Student: The target is a DUF6966 domain-containing protein from Enterobacterales, possibly just one domain of it: MKSNIKVLLNKIIELLISCNESVWSKKLMYFREHLDSDYDHALSGIRSIFGGAGSFNDLILQNNGKMLREENNALNKLQDELYSLAKAENSTRNI

The starting design is a 63-residue minibinder: MKEKYEKILKNYFEIDDPEIFEKILEVLMTLGKFIKNEKQFNAAIFFAMRVYKRLRFEKKWGQ

Computed backbone of the complex, before any changes:
């Protein structure tokens, strides 16, 4: 489960960097680094960025004011997978 | 025209849920009345994508 989350984070981080999204890429890098040192903290952080206005789920990738069609569709799918894994892992770890 | 916006929606979005597709189509048709230039068109697509992302997230996880 942890390795699958790392793979998803790496894919999302690469996509964000390719689109010059440094704020969110740095936030995800923080969680990736903490998956080994403080797993529950990293998982809680990942789940928390999907909630509320201005969250990770509101992010739309663009270039010069134009929406990046393929990149946003890829991001949507990766976001779904990441959230699904983070929720599933939380359920199995809570008694 | 509905057909015009269906083409636009298919060109910019990958939506496989028919219920969500129709909701986003309605958003685009409504905004289309006010589009006078490329900047306004891009803004309409941005808004529609944000609505789409919120609808799909809520439908999958109820949030």
């Amino acid at each position: 489960m942890k390795s699958n989350i790392k793979v998803l984070l790496n894919k999302i981080i690469e996509l964000l960097i390719s689109c010059n999204e440094s704020v969110w890429s740095k936030k995800l890098m923080y969680f990736r680094e903490h998956l080994d040192s403080d797993y529950d903290h990293a998982l809680s952080g990942i789940r928390s960025i999907f909630g509320g206005a201005g969250s990770f789920n509101d992010l739309i990738l663009q270039n010069n004011g134009k929406m990046l069609r393929e990149e946003n569709n890829a991001l949507n799918k990766l976001q779904d997978e990441l959230y699904s894994l983070a929720k599933a892992e939380n359920s199995t770890r809570n008694i | 025209m509905k057909e015009k916006y269906e083409k636009i929606l298919k060109n910019y979005f990958e939506i496989d849920d028919p219920e969500i597709f129709e909701k986003i189509l309605e958003v685009l048709m409504t905004l289309g009345k006010f589009i006078k230039n490329e900047k306004q068109f891009n803004a309409a697509i941005f808004f529609a994508m944000r609505v789409y992302k919120r609808l799909r997230f809520e439908k999958k996880w109820g949030q």

Where do they meet?

Tutor: The binder's third helix runs from a target loop containing Ile60, Lys66 and Met67 to a helical surface bearing Phe50, Asn57, Asp80 and Tyr83. The end of the binder's first helix lies near target Arg69 and Asn73. All structures and binding effects here are computed, not measured. Each round makes one or more swaps in the parent, the best binder so far.

Student: What does phenylalanine 57 to tyrosine do, in the third helix?

Tutor: It ranks worse. The ring still packs against target Phe50, Asn57 and Tyr83, and adds hydrogen bonds to Tyr83 and the Phe50 backbone. Those may not repay the cost of taking a hydroxyl out of water.

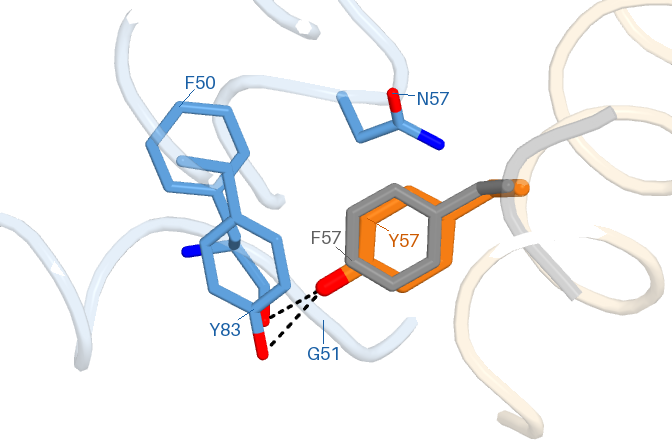
Phenylalanine 57 to tyrosine near target Phe50, Asn57 and Tyr83, with the old side chain gray, the new orange and target residues blue. Each close-up shows one of several predicted models, with close polar atoms joined by dashes; the discussion ignores those that don't recur across predictions.

Student: And phenylalanine 46 to leucine, earlier in that helix?

Tutor: The predicted effect is positive, so Leu46 enters the parent. It gives up target Lys66 but keeps Ile60, Gln62, Gly65 and Met67, while binder Lys53 settles against target Ile60 and Asn76. A smaller hydrophobic group may fit this loop more comfortably.

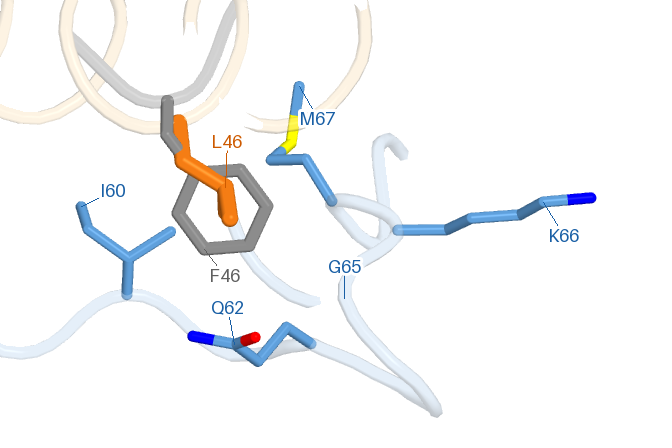
Phenylalanine 46 to leucine, with target Ile60, Gln62, Gly65, Lys66 and Met67.

Student: Lysine 60 to arginine?

Tutor: It ranks about the same, and the parent stands. Either positive side chain forms a salt bridge with target Asp80.

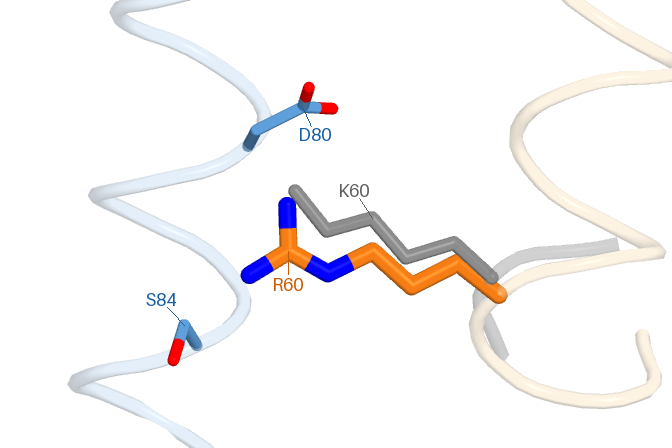
Lysine 60 to arginine beside target Asp80 and Ser84.

Student: How about its neighbor, tryptophan 61 to tyrosine?

Tutor: That is expected to hurt. Tryptophan rests on target Tyr83 and Ser84. Tyrosine packs only on Tyr83, though it hydrogen-bonds to Ser84 and the Asp80 backbone. Broad coverage seems to matter more than those bonds.

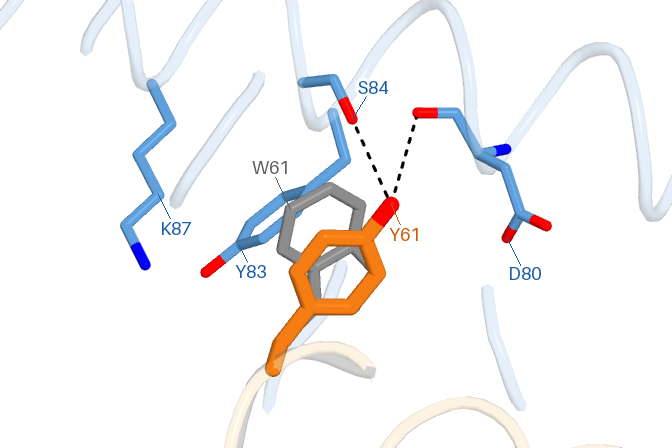
Tryptophan 61 to tyrosine, with target Asp80, Tyr83, Ser84 and Lys87.

Student: And tryptophan 61 to alanine?

Tutor: The predicted effect is negative. The methyl group only grazes target Tyr83 and Lys87, leaving bare the surface the ring covers.

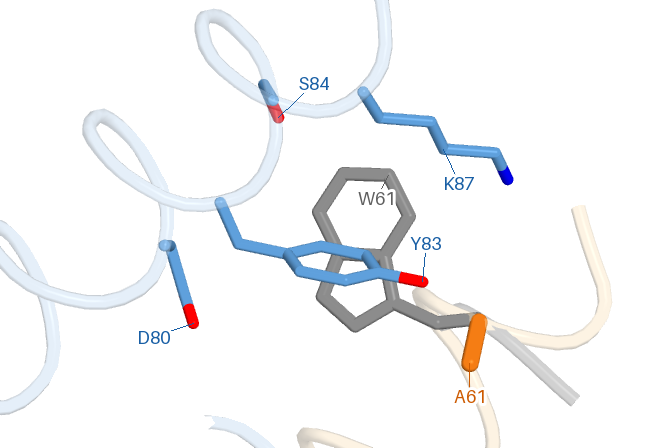
Tryptophan 61 to alanine near target Tyr83, Ser84 and Lys87.

Student: What about phenylalanine 57 to proline?

Tutor: It ranks far worse. Packing on target Phe50 and Tyr83 vanishes, leaving a faint touch on Asn57. Proline also lacks the backbone hydrogen a helix needs, so it may distort the binder.

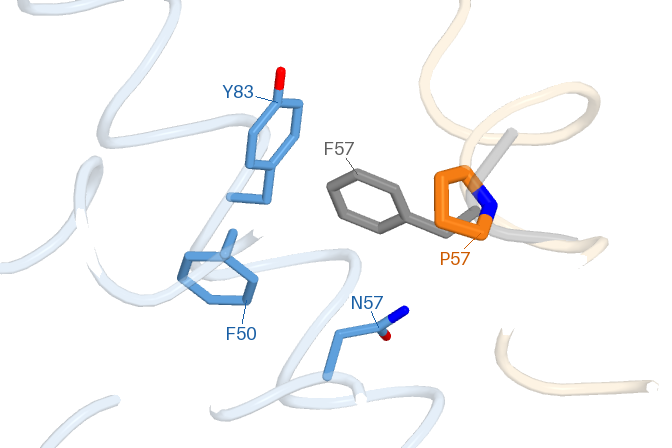
Phenylalanine 57 to proline, with target Phe50, Asn57 and Tyr83.

Student: Suppose we combine glutamate 14 to valine, glutamate 38 to histidine and phenylalanine 57 to leucine?

Tutor: Together they are expected to hurt badly. In the binder's loop, Val14 keeps packing on target Asn73 but loses the hydrogen bond there and the salt bridge to Arg69. His38, in the third helix, lets go of target Lys66, and Leu57 scarcely reaches target Asn57. The missing ring is a plausible cause, but this round cannot separate the swaps.

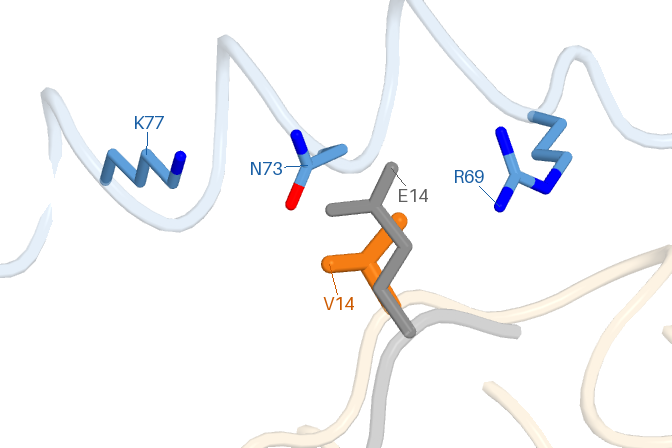
Glutamate 14 to valine near target Arg69, Asn73 and Lys77.

Student: Glutamate 38 to arginine, on its own?

Tutor: The predicted effect is neutral, so Glu38 stays. Arginine makes no steady contact, which suggests that glutamate's salt bridge to target Lys66 is dispensable.

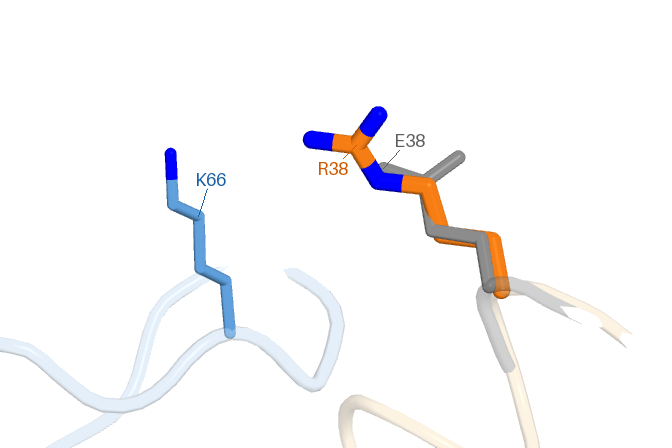
Glutamate 38 to arginine, with target Lys66.

Student: Leucine 46 to isoleucine?

Tutor: It ranks level with the parent, which keeps leucine. Isoleucine misses target Gly65 but still packs on Ile60, Gln62 and Met67, so either shape appears to fit.

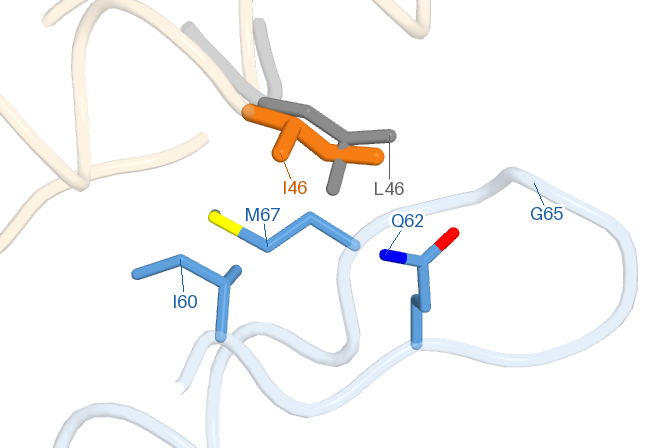
Leucine 46 to isoleucine among target Ile60, Gln62, Gly65 and Met67.

Student: How does glutamate 14 to histidine fare?

Tutor: It is expected neither to help nor to hurt, and Glu14 remains. Histidine still packs on target Arg69 and Asn73, with a hydrogen bond to Arg69 replacing the salt bridge. Negative charge seems optional here.

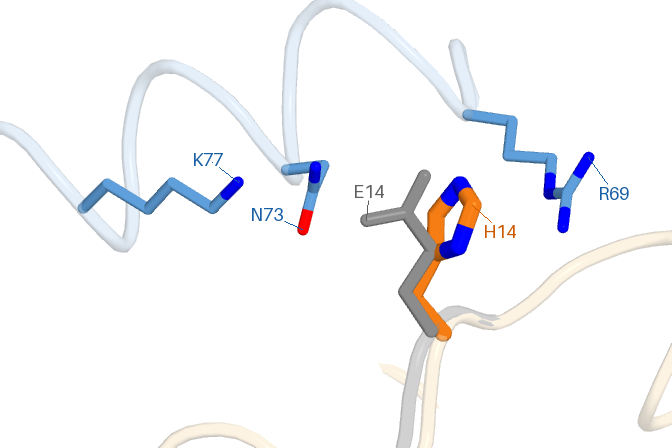
Glutamate 14 to histidine, with target Arg69, Asn73 and Lys77.

Student: Tryptophan 61 to serine?

Tutor: That ranks worse. Serine touches target Tyr83 but no longer covers Ser84. Like tyrosine and alanine, it probably offers too little surface.

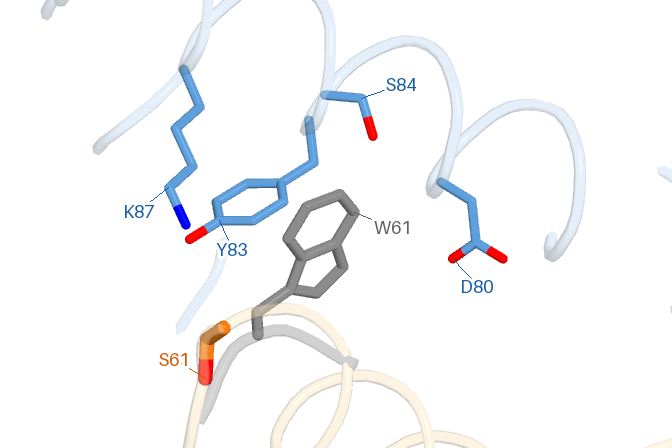
Tryptophan 61 to serine beside target Tyr83, Ser84 and Lys87.

Student: What of asparagine 42 to aspartate, arginine 50 to tyrosine and glutamine 63 to glutamate together?

Tutor: They are expected to help, and all three join the parent. In the third helix, Asp42 turns a glancing contact with target Lys66 into a salt bridge, and Tyr50 packs on target Asp58, whereas arginine leans on Ile60. At the binder's tail, Glu63 keeps the hydrogen bond to target Tyr83, packs against it and gains a salt bridge to Lys87. Acids complement those lysines, but no single swap can take the credit.

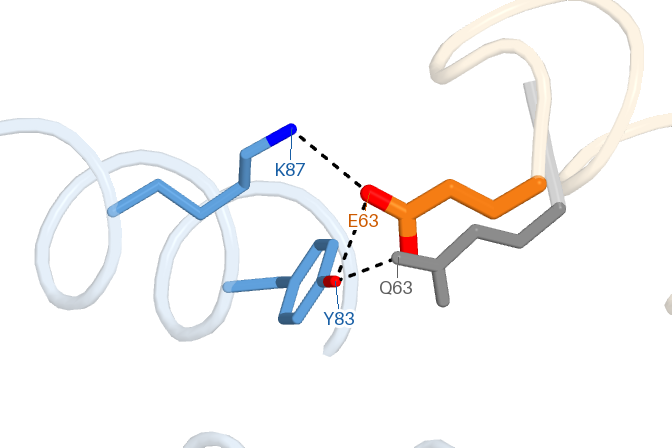
Glutamine 63 to glutamate, with target Tyr83 and Lys87.

Student: And glutamate 14 to arginine, aspartate 42 to glutamate and leucine 46 to glutamine?

Tutor: The combined predicted effect is negative. Arg14 pairs with target Glu70 instead of Arg69. Glu42 packs on target Lys66 and hydrogen-bonds to the Met67 backbone, but forms no salt bridge. Gln46 trades leucine's packing for a hydrogen bond to the target's Gly65 backbone. Losing that hydrophobic contact may be the cost, though it isn't isolated.

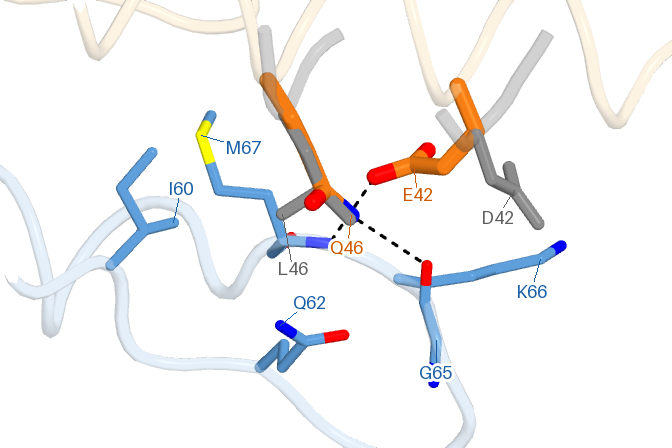
Leucine 46 to glutamine and aspartate 42 to glutamate, with target Ile60, Gln62, Gly65, Lys66 and Met67.

Student: Tyrosine 52 to leucine, in the third helix?

Tutor: It ranks worse. Tyrosine only brushes target Asn76 and leucine makes no lasting contact, so the interface explains little. The ring might support the binder's own fold.

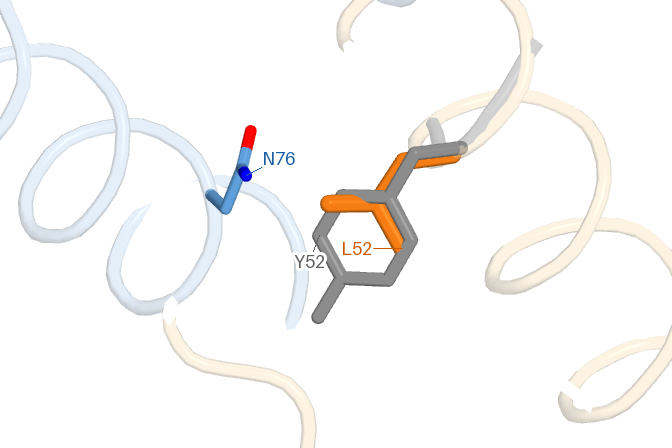
Tyrosine 52 to leucine near target Asn76.

Student: Asparagine 11 to tyrosine, in the first helix?

Tutor: This ranks better, and Tyr11 is carried forward. A backbone hydrogen bond to target Arg69 gives way to packing against it. Binder Tyr12 now packs there too, and both Tyr12 and Glu14 gain backbone hydrogen bonds to target Asn73, though Glu14 loses its Arg69 salt bridge. Aromatic rings sit well against arginine's flat, charged end, which may explain the gain.

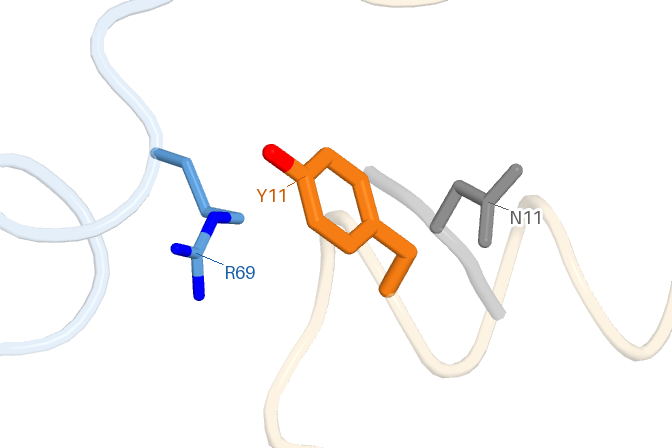
Asparagine 11 to tyrosine beside target Arg69.

Student: What if we take aspartate 42 to asparagine again?

Tutor: The predicted effect is neutral, and Asp42 stays. Asparagine packs on target Lys66 without a salt bridge, so that charge pair apparently adds little.

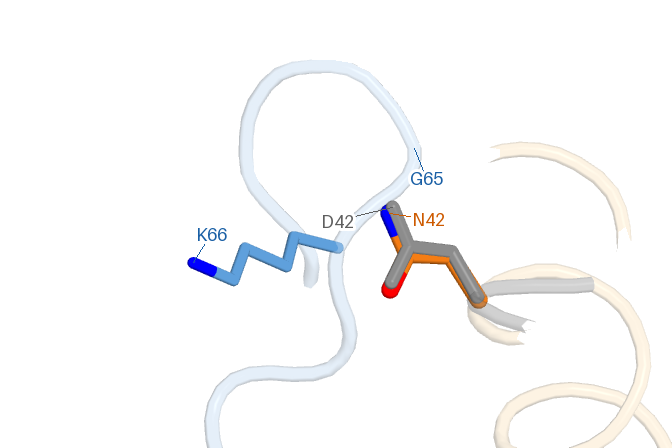
Aspartate 42 to asparagine, with target Gly65 and Lys66.

Student: Now tyrosine 12 to phenylalanine, with aspartate 42 to asparagine and tyrosine 52 to leucine?

Tutor: The set is expected to hurt. Phe12 keeps target Met67 and Asn73 but loses Arg69. Asn42 again drops its salt bridge, Leu52 has no steady partner, and binder Arg56 loses its salt bridge to target Asp80. Since Leu52 ranks worse alone in an earlier parent, we can't pin this on Phe12.

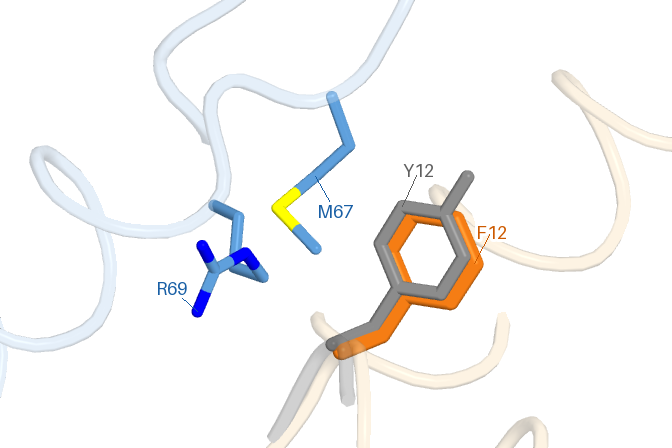
Tyrosine 12 to phenylalanine near target Met67 and Arg69.

Student: Glutamate 63 to alanine?

Tutor: It ranks worse. Alanine loses the hydrogen bond and packing with target Tyr83 and the salt bridge to Lys87. The side chain seems useful, though its charge isn't tested separately.

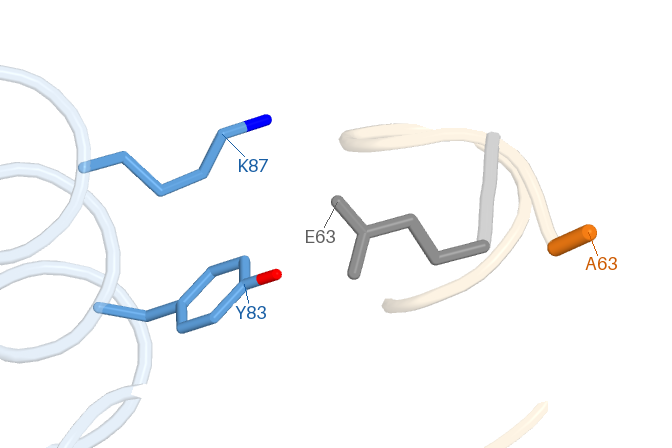
Glutamate 63 to alanine, with target Tyr83 and Lys87.

Student: Which design comes out best overall?

Tutor: The one carrying Tyr11, Asp42, Leu46, Tyr50 and Glu63. It ranks far better than the start, and its interface is predicted with confidence: MKEKYEKILKYYFEIDDPEIFEKILEVLMTLGKFIKNEKQFDAAILFAMYVYKRLRFEKKWGE

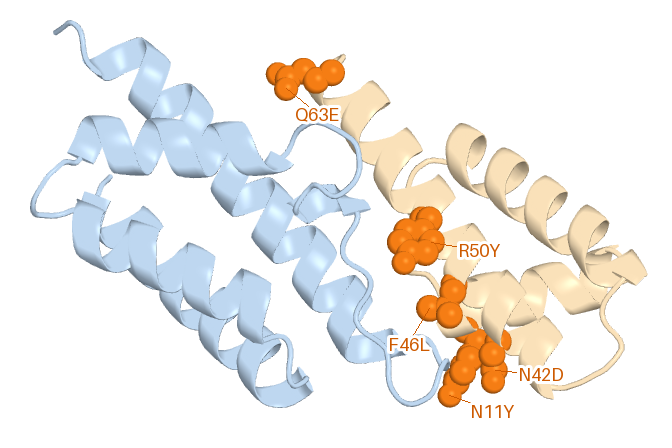
The final complex, with the target pale blue, the binder pale orange and side chains that differ from the start as orange spheres.

Student: So what does this target want from a binder?

Tutor: The predictions favor well-fitted packing. On the binder, that means Phe57 against target Phe50, Asn57 and Tyr83; Trp61 across target Tyr83 and Ser84; leucine or isoleucine at 46 against the Met67 loop; and Tyr11 on target Arg69. They also favor keeping binder Tyr52, and Glu63 reaching target Tyr83 and Lys87.

Lysine and arginine serve equally at binder position 60, facing target Asp80, while negative charges at binder positions 14, 38 and 42 each look optional. The predictions argue against shrinking Trp61, putting proline or tyrosine at binder position 57, and giving up close packing for extra hydrogen bonds.